# Redesigning a Minibinder Against a Thioesterase, Replacement by Replacement

The target is a thioesterase from Pseudomonadota, shown here as what may be a single domain of the protein. The binder is a minibinder of 63 residues. The structures and outcomes described below all come from computation; none has been measured at the bench.

Target sequence: MQKAKFQPTLSLDKTCITPLRVSLMDLDIFLEMNNGRHLTLFDIGRFAFAVRTGLWKEVKRRKWGFVVAGSSIRYRKRLHPWQRFEQHTQVLGYDEKWFYFQQIHQRKGVWHAAALIRAAVVSQGKLVPTQTVLEVMNQTDWQPELPEWVQAWITADAQRAWPKKTKS

Starting binder: DDDDDDDSPADYIAEMRENPDLYQRFYAAAKNLPDGSPEKRMLMLAAPHSPELLEILLDYLEQ

The two are predicted to dock like this:
Amino acid sequence: MQKAKFQPTLSLDKTCITPLRVSLMDLDIFLEMNNGRHLTLFDIGRFAFAVRTGLWKEVKRRKWGFVVAGSSIRYRKRLHPWQRFEQHTQVLGYDEKWFYFQQIHQRKGVWHAAALIRAAVVSQGKLVPTQTVLEVMNQTDWQPELPEWVQAWITADAQRAWPKKTKS
Amino acid sequence: DDDDDDDSPADYIAEMRENPDLYQRFYAAAKNLPDGSPEKRMLMLAAPHSPELLEILLDYLEQ
């Protein structure tokens, strides 16, 4: 059947690896990849992850969406014009509301940048519980423990409440 | 190290010339997608960075 070339090739518990190249649009004034462009390219990686796992098909069908609520990124080594690198995208785990992605830009075995991304599926502006997403994807048996460093990040972030509107 | 000639503008141009059908598929798909759609945004970001990812996205969109 000629229409069925595309098949999901990953499950949610696997790492999606995407080869990339530094583009001119990625460069800062020092002709190195701009720090913010890592986050932009990580968006591509999560979309590729969703396409390859079949998650995007289910999200699209249900008129759901994706949101990012926060991120933490670490920079170790610069990327230069035209350099080839790999983007690794994986879900480290989830709580009741959020999926926690680790995404890495890696070249020749060296981690150049790494990020923790807090993301969710939404329906009409409301979070879809992670359990519901796992049920839709038929992966409720996958129950990873969040790494201790992710739990520490969650705890620290919870101490930074958004400012309240002043009433006095 | 730098013994890899794939790290140059000439390598990028060579890849485009070796994949003319891929980039024709890209232009056709991008033309037909609504501005602001997630799919169009991802295609536009993928095209200058990864022919491999571009092909994966096009395969998905064309089904």
């Amino acid at each position: 059947m000629q229409k069925a070339k595309f098949q999901p090739t990953l499950s949610l518990d696997k790492t999606c690896i995407t080869p990339l190249r530094v583009s001119l649009m990625d460069l800062d004034i020092f002709l190195e990849m701009n720090n913010g462009r890592h986050l932009t390219l990580f968006d591509i990686g999560r979309f590729a992850f969703a396409v390859r796992t079949g998650l995007w098909k289910e999200v699209k069908r249900r008129k759901w969406g994706f949101v990012v609520a926060g991120s933490s990124i670490r920079y170790r080594k610069r990327l230069h014009p035209w350099q080839r690198f790999e983007q690794h995208t994986q879900v480290l785990g989830y709580d009741e509301k959020w999926f926690y992605f680790q995404q890495i830009h890696q070249r020749k075995g060296v981690w150049h940048a790494a990020a923790l991304i807090r993301a969710a599926v939404v329906s009409q502006g409301k979070l879809v519980p992670t359990q519901t997403v796992l049920e839709v994807m038929n992966q409720t048996d996958w129950q990873p423990e969040l790494p201790e460093w992710v739990q520490a990040w969650i705890t620290a972030d919870a101490q930074r409440a958004w400012p309240k509107k002043t009433k006095s | 190290d730098d013994d890899d000639d794939d790290d140059s503008p000439a390598d990028y141009i060579a890849e485009m010339r070796e994949n003319p059908d891929l980039y024709q598929r890209f232009y056709a798909a991008a033309k037909n997608l609504p501005d602001g759609s997630p799919e169009k945004r991802m295609l536009m970001l993928a095209a200058p960075h990864s022919p491999e990812l571009l092909e994966i996205l096009l395969d998905y969109l064309e089904q």

## The site and the starting design

The target surface has two characters. One part is greasy, built mainly from helix residues I44, F47, A48, V51 and W56, with F6 nearby on a loop. The other is rich in positive charge: R21, R84 and R107 lie on strands and K108 on a loop, with W82 among them. K60, on a helix, adds a positive charge beside W56.

The starting binder meets both parts. Near its N-terminus, D7 pairs with the target's R107 and E15 with R21 and R84, while P9 and Y12 lie against W82. Helix 4 brings E39 to W56 and K60, M42 and L45 to I44, and H49 to R21 and D26. Helix 5 places L53, I56, L57 and Y60 along the greasy helices.

Each mutant below is compared with the baseline, meaning the best design up to that point. A replacement joins the baseline only if the mutant is predicted to beat it.

## P9E

The model says P9E strengthens the interface with the target, so the replacement is carried forward. Residue 9 opens the binder's helix 2, where proline lies against the target's W82. Glutamate keeps that contact. Nearby, the binder's D11 gains salt bridges with R21 and R84, and D7 now touches R84. A likely reason is that another negative charge suits this arginine-rich area, although E9 itself forms no salt bridge.

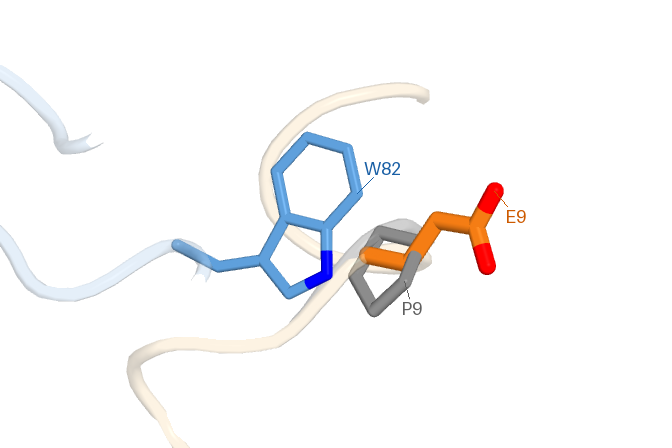
P9E beside the target's W82, with the old side chain in gray, the new one in orange and the target in blue. In every panel, a dashed line is a polar contact in that particular model; the text follows the consensus of the predictions, so the two can differ.

## D4E + H49N + Q63H

Against the target, the D4E + H49N + Q63H mutant is predicted to perform far worse than the baseline, which stays as it was. In helix 1, D4 has a salt bridge with the target's K108, and E4 loses it despite carrying the same charge. In helix 4, N49 keeps the backbone hydrogen bond with R21 and the bond to D26, and adds one to R37, but gives up contact with S23 and M25. At the C-terminus, residue 63 moves from F6 to K5. Asparagine's smaller side chain may cover less of the target, but the three replacements cannot be separated.

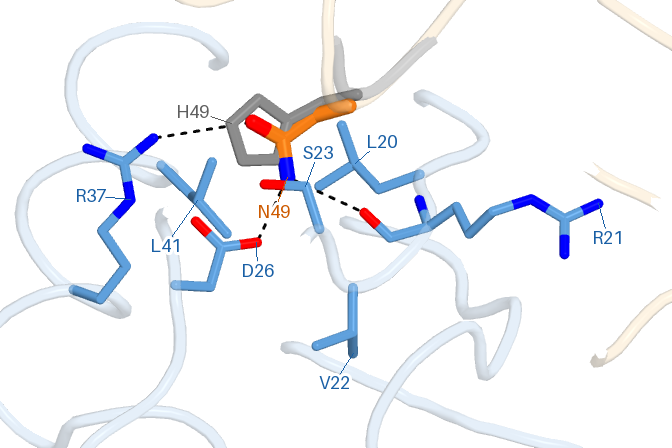
H49N among the target residues L20, R21, V22, S23, D26, R37 and L41.

## S8W

For the S8W mutant, we'd expect binding to be far weaker than the baseline's, and the baseline is kept. S8 sits in the loop between helices 1 and 2, making only slight contact with the target's R21 and W82. With tryptophan there, the model does not settle on a reliable placement, so the new contacts cannot be read. The probable problem is size: a large aromatic ring replaces one of the smallest side chains.

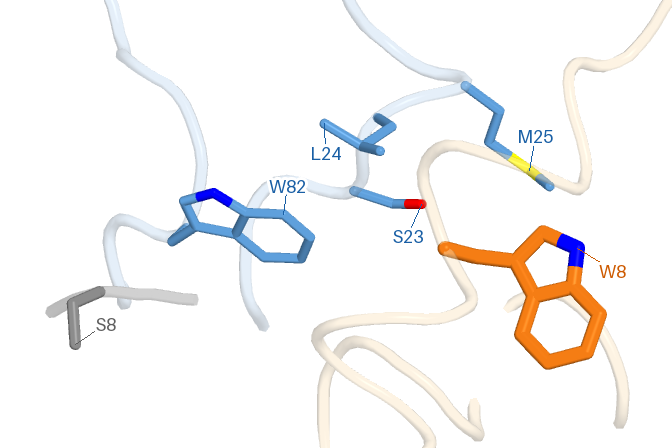
S8W laid onto the earlier design's pose, near the target's S23, L24, M25 and W82.

## M42L

The model says M42L weakens the interface with the target, and methionine stays in the baseline. M42, in the middle of helix 4, touches both I44 and F47 of the target; leucine reaches only F47. Further away, D11 loses its salt bridges with R21 and R84, and E39 its hydrogen bond to W56. Both side chains are greasy, so the difference may lie in methionine's longer reach, though the distant losses could contribute too.

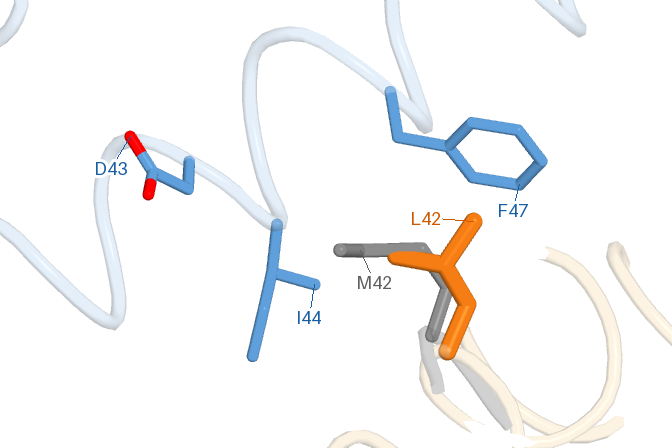
M42L near the target residues D43, I44 and F47.

## L45Q

Against the target, the L45Q mutant is predicted to perform worse than the baseline, so leucine remains. L45 lies one helical turn beyond M42 and rests on the target's T40 and I44. Glutamine keeps I44, loses T40 and gains a hydrogen bond to R37. The new bond evidently does not pay for the change in the prediction, perhaps because a polar side chain is a poor partner for greasy I44.

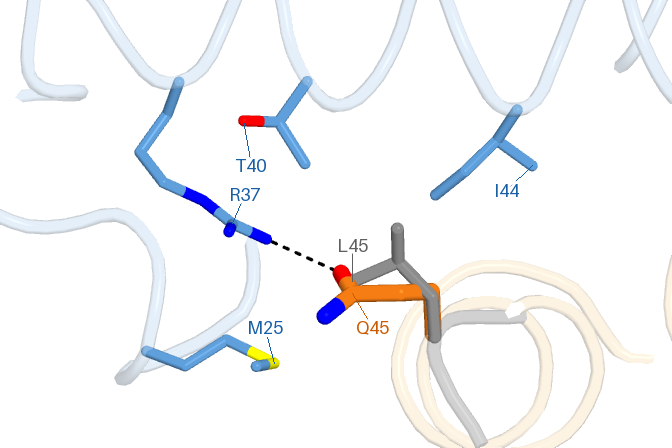
L45Q near the target residues M25, R37, T40 and I44.

## D1Y + E39P + P48L

For the D1Y + E39P + P48L mutant, we'd expect binding to be far weaker than the baseline's, and none of the three replacements is kept. At the N-terminus, D1 loses its salt bridge with the target's K77. In helix 4, E39 loses everything it had: the hydrogen bond and contact with W56, and the salt bridge with K60. L48 still touches M25, as P48 did. Proline cannot supply glutamate's charge, which may matter opposite K60, but this combination does not isolate the cause.

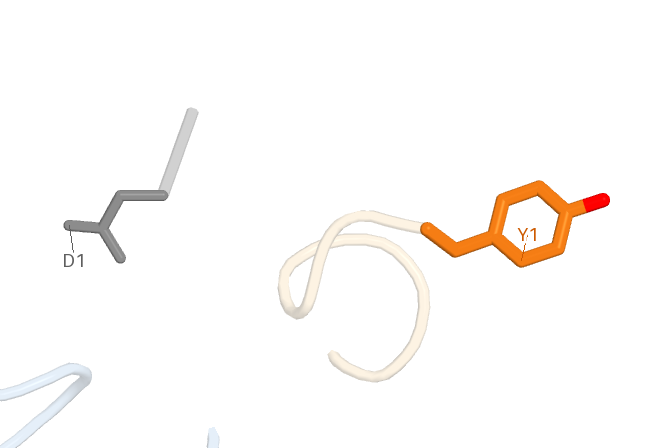
D1Y, with the old binder laid onto the new pose and no target residue close enough to be drawn.

## L45K

The model says L45K greatly weakens the interface with the target, and the baseline is unchanged. At this helix 4 position, lysine keeps contact with the target's I44 but not T40. Elsewhere, H49 gains a hydrogen bond to S23 and D7 loses its contact with R84. Lysine puts a positive charge where leucine offered a greasy surface, with the target's R37 nearby, which probably makes it a poor fit.

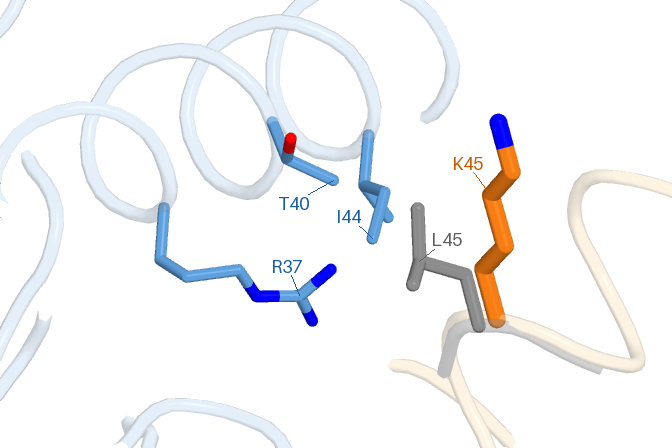
L45K near the target residues R37, T40 and I44.

## D7W

Against the target, the D7W mutant is predicted to perform far worse than the baseline, which keeps its aspartate. D7, in the loop after helix 1, forms a salt bridge with the target's R107 and touches Q83 and R84. Tryptophan instead touches R21, W82 and R84 and makes a backbone hydrogen bond with W82. D6 takes over the salt bridge with R107, but D11 loses its own with R21 and R84. The likeliest reason is the loss of negative charge among arginines, which more contact surface does not offset.

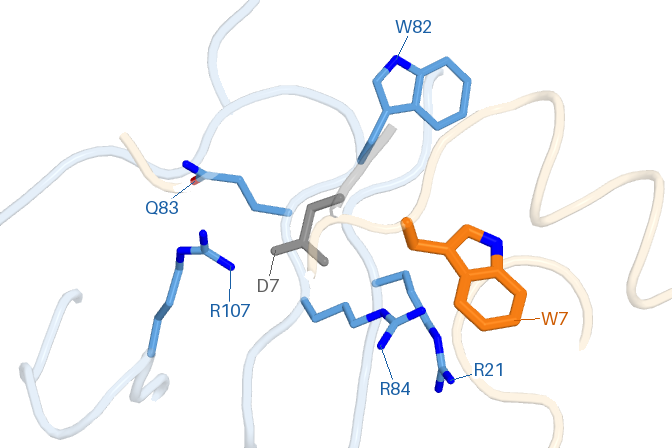
D7W among the target residues R21, W82, Q83, R84 and R107.

## D1S + E9R + L57Q

For the D1S + E9R + L57Q mutant, we'd expect binding to be far weaker than the baseline's, and it is set aside. D1 loses its salt bridge with the target's K77. R9 still lies against W82, and Q57, in helix 5, still touches F47. The contacts alone therefore explain little. Chemistry suggests that arginine's positive charge is unwelcome near R21 and R84, and that glutamine suits F47 less well than leucine, but the shares of blame are unknown.

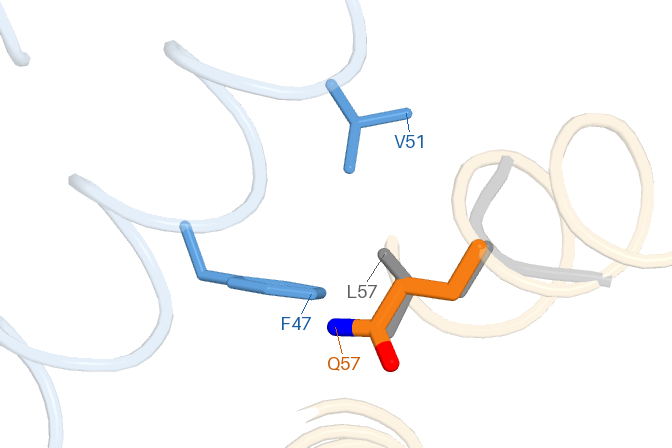
L57Q near the target residues F47 and V51.

## Y12Q + E15Q + M42F

The model says Y12Q + E15Q + M42F greatly weakens the interface with the target, so the baseline stands. In helix 2, Q12 keeps W82 but loses R21, and Q15 gives up the salt bridge that E15 makes with R21. In helix 4, F42 holds on to I44 and F47 and adds D43. Because residue 42 loses no contact, the losses in helix 2 are the more natural suspects: glutamine carries no charge to offer an arginine. That remains a guess, since the replacements were made together.

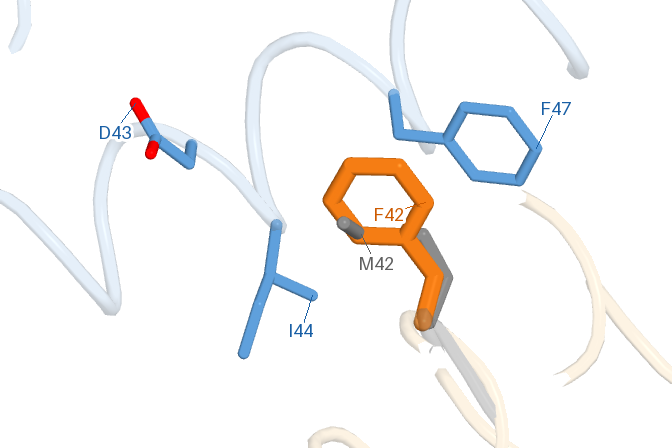
M42F near the target residues D43, I44 and F47.

## E39Q + A46F + L53D

Against the target, the E39Q + A46F + L53D mutant is predicted to perform far worse than the baseline, which is retained. E39 binds W56 and K60 of the target, A46 only grazes I44, and L53, in helix 5, rests on T18, I44 and A48. The model offers no trustworthy placement for this mutant, so its contacts cannot be compared. A charged aspartate in L53's greasy surroundings is a plausible fault, but this mutant cannot single it out.

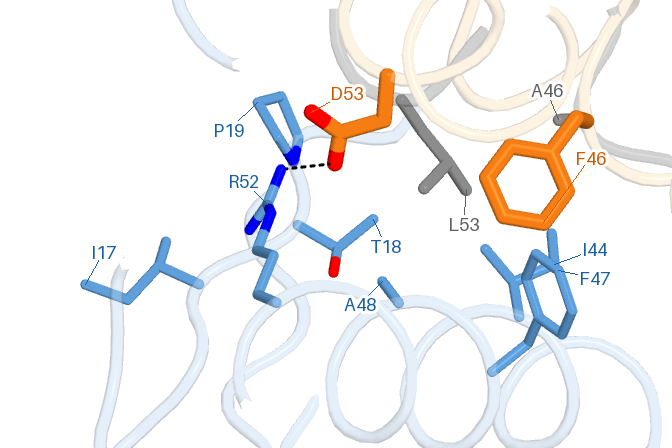
L53D and A46F near the target residues I17, T18, P19, I44, F47, A48 and R52.

## E39Q

For the E39Q mutant, we'd expect binding to be far weaker than the baseline's, and glutamate stays. This single replacement tests position 39 alone. Near the start of helix 4, Q39 has no lasting contact with the target, losing both W56 and the salt bridge with K60. Neighboring P38 also leaves W56. Glutamine is close to glutamate in size but uncharged, so the missing negative charge opposite K60 is the likely reason.

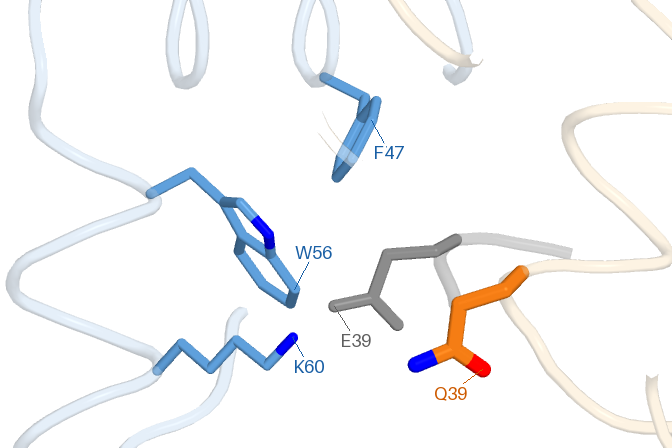
E39Q near the target residues F47, W56 and K60.

## D6R + D11G + I56L

The model says D6R + D11G + I56L strengthens the interface with the target, and all three replacements enter the baseline. In helix 1, D6 has no lasting contact, whereas R6 makes a backbone hydrogen bond to R21 and touches R84, despite the like charges. In helix 2, G11 gives up D11's salt bridges with R21 and R84, though D3 gains one with R84. In helix 5, I56 touches only R52, while L56 reaches F6, A48, V51 and R52. That wider greasy contact may well help, but the three replacements are not separated.

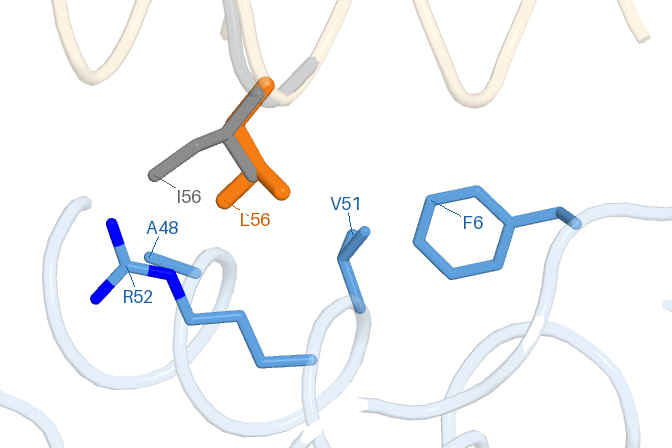
I56L near the target residues F6, A48, V51 and R52.

## K31R

Against the target, the K31R mutant is predicted to perform on par with the baseline, so lysine is kept. Residue 31 lies in helix 3, and neither side chain has a lasting contact with the target. The replacement also preserves the positive charge, so little change would be expected.

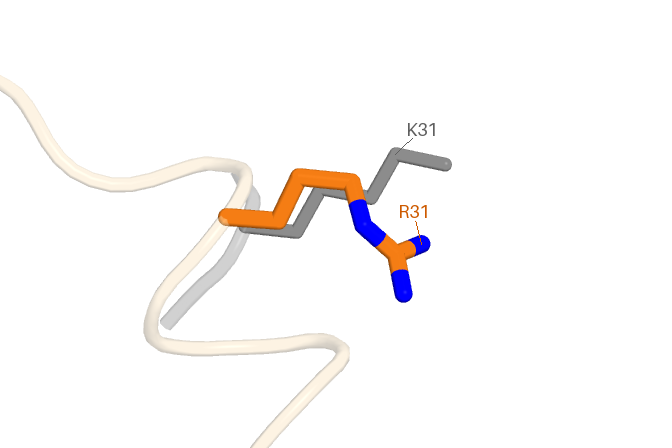
K31R, with no target residue close enough to be drawn.

## E52D + L57F + L58V

For the E52D + L57F + L58V mutant, we'd expect binding to be on par with the baseline's, which does not change. All three positions are in helix 5. D52 keeps E52's contact with the target's P19, and residue 58 has no lasting contact before or after. F57 extends from F47 to I44, A48 and V51, while L53 loses A48. A larger greasy side chain evidently fits at 57 in the model, but the added contact brings no predicted gain.

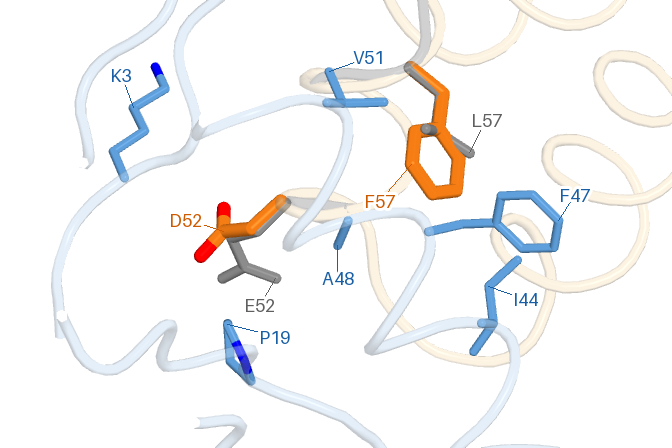
L57F and E52D near the target residues K3, P19, I44, F47, A48 and V51.

## R17A

The model says R17A leaves the interface with the target intact, and the baseline keeps its arginine. Residue 17, in helix 2, has no lasting contact with the target in either form. The only shift is at the N-terminus, where D4 replaces D3 as the salt-bridge partner of R84. One aspartate stands in for another, which fits the unchanged prediction.

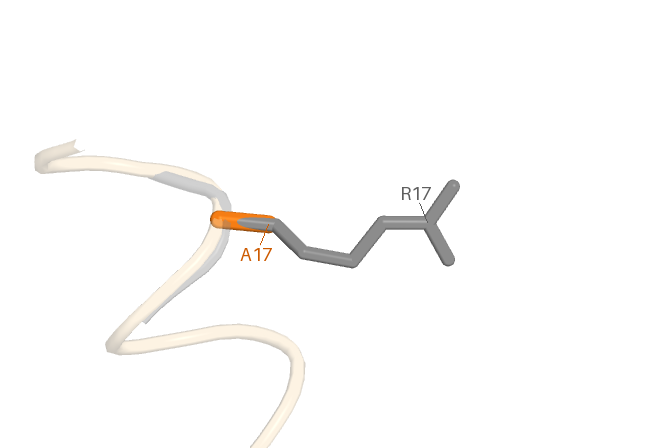
R17A, with no target residue close enough to be drawn.

## L57F

Against the target, the L57F mutant is predicted to perform on par with the baseline, so leucine stays. Here the helix 5 replacement is tested alone. Phenylalanine keeps the contact with F47 and adds A48 and V51. Both side chains are greasy, which probably explains why either is accepted; the contacts do not show why the extra reach earns nothing.

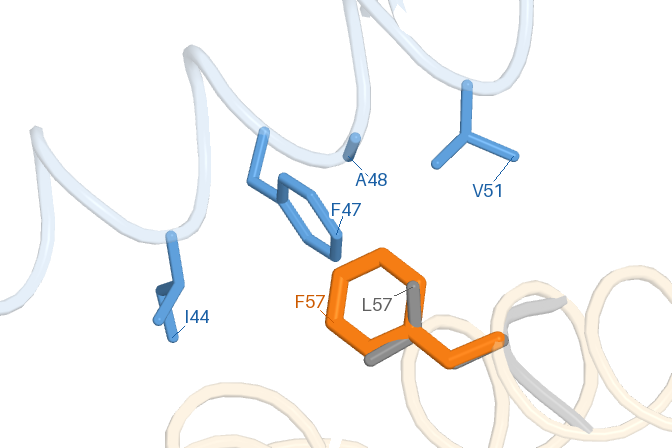
L57F near the target residues I44, F47, A48 and V51.

## R6Y + E9Q + A46D

For the R6Y + E9Q + A46D mutant, we'd expect binding to be far weaker than the baseline's, and it goes no further. R6 meets the target's R21 and R84, E9 lies against W82, and A46 just grazes I44. The model gives no reliable placement for the mutant, so the fate of these contacts is unknown. Aspartate's charge near greasy I44 is one possible problem, and E9's lost charge another.

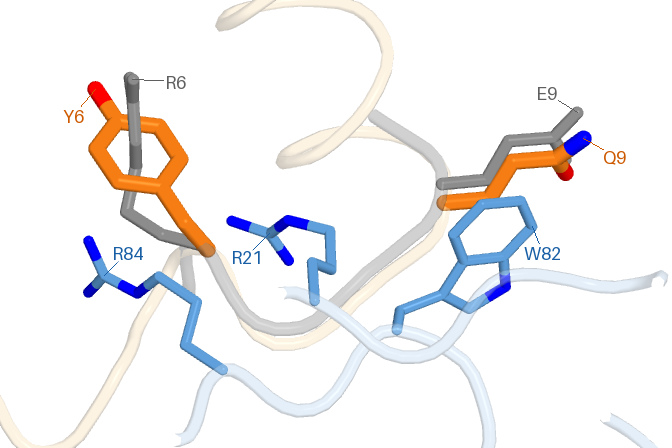
R6Y and E9Q near the target residues R21, W82 and R84.

## S8T + L53V + Y60F

The model says S8T + L53V + Y60F leaves the interface with the target intact, and the baseline is kept. T8 makes the same slight contact with R21 and W82 as S8. In helix 5, V53 keeps T18 and I44 but loses A48, and F60 keeps V51 and W56 while exchanging F6 for K57. E39 loses its hydrogen bond to W56, and P38 its contact there. These are modest replacements that preserve size or greasy character, which may be why the prediction holds.

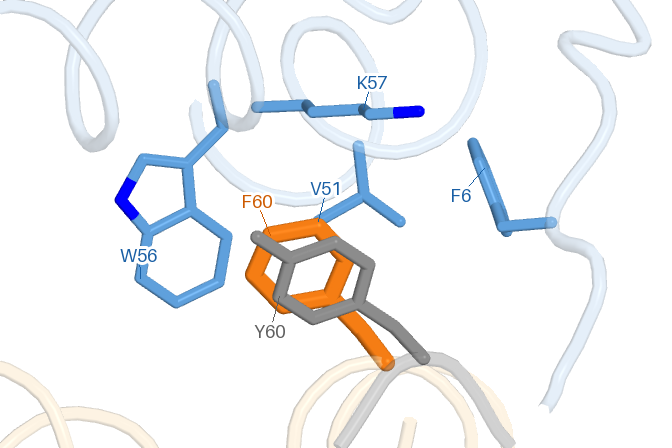
Y60F near the target residues F6, V51, W56 and K57.

## The best design

The best design carries P9E, D6R, D11G and I56L, and is predicted to bind far better than the starting binder.

Final binder: DDDDDRDSEAGYIAEMRENPDLYQRFYAAAKNLPDGSPEKRMLMLAAPHSPELLELLLDYLEQ

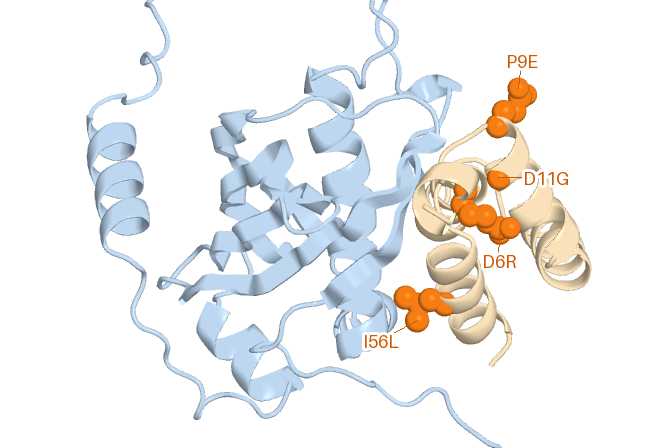
The whole final complex, with the target in pale blue, the binder in pale orange and the side chains that differ from the start as orange spheres.

## What this target wants from a binder

The predictions favor a binder that matches the two characters of the site. Against R21, R84, R107 and K108, they favor negative charge. D7 is the clearest case, since tryptophan there costs a great deal. Glutamate at 9 helps on its own, and E15 probably belongs with it, though it was only changed in company. The rule has limits: D6R and D11G remove negative charge within a successful combination, so not every position here needs an acid.

E39 is the other key charge. Glutamine alone is heavily penalized, which points to the salt bridge with K60. The hydrogen bond to W56 seems less critical, since its loss alongside S8T, L53V and Y60F leaves the prediction level.

Along the greasy helices, the predictions favor leucine at 45 over glutamine and especially lysine, and methionine at 42 over leucine. Position 57 accepts leucine or phenylalanine. Leucine at 56 is promising but was never tested alone, and the tolerance of valine at 53 and phenylalanine at 60 was seen only in combination. Position 8 is best kept small: tryptophan fares badly, while threonine is tolerated in company. Positions 17 and 31, away from the target, appear free to vary, at least to alanine and arginine respectively.

What to avoid, then, is bulk at position 8, polar or positively charged side chains at 45, and the loss of the acids at 7 and 39. Extra contact is no guarantee of a better prediction, as D7W and L57F both show.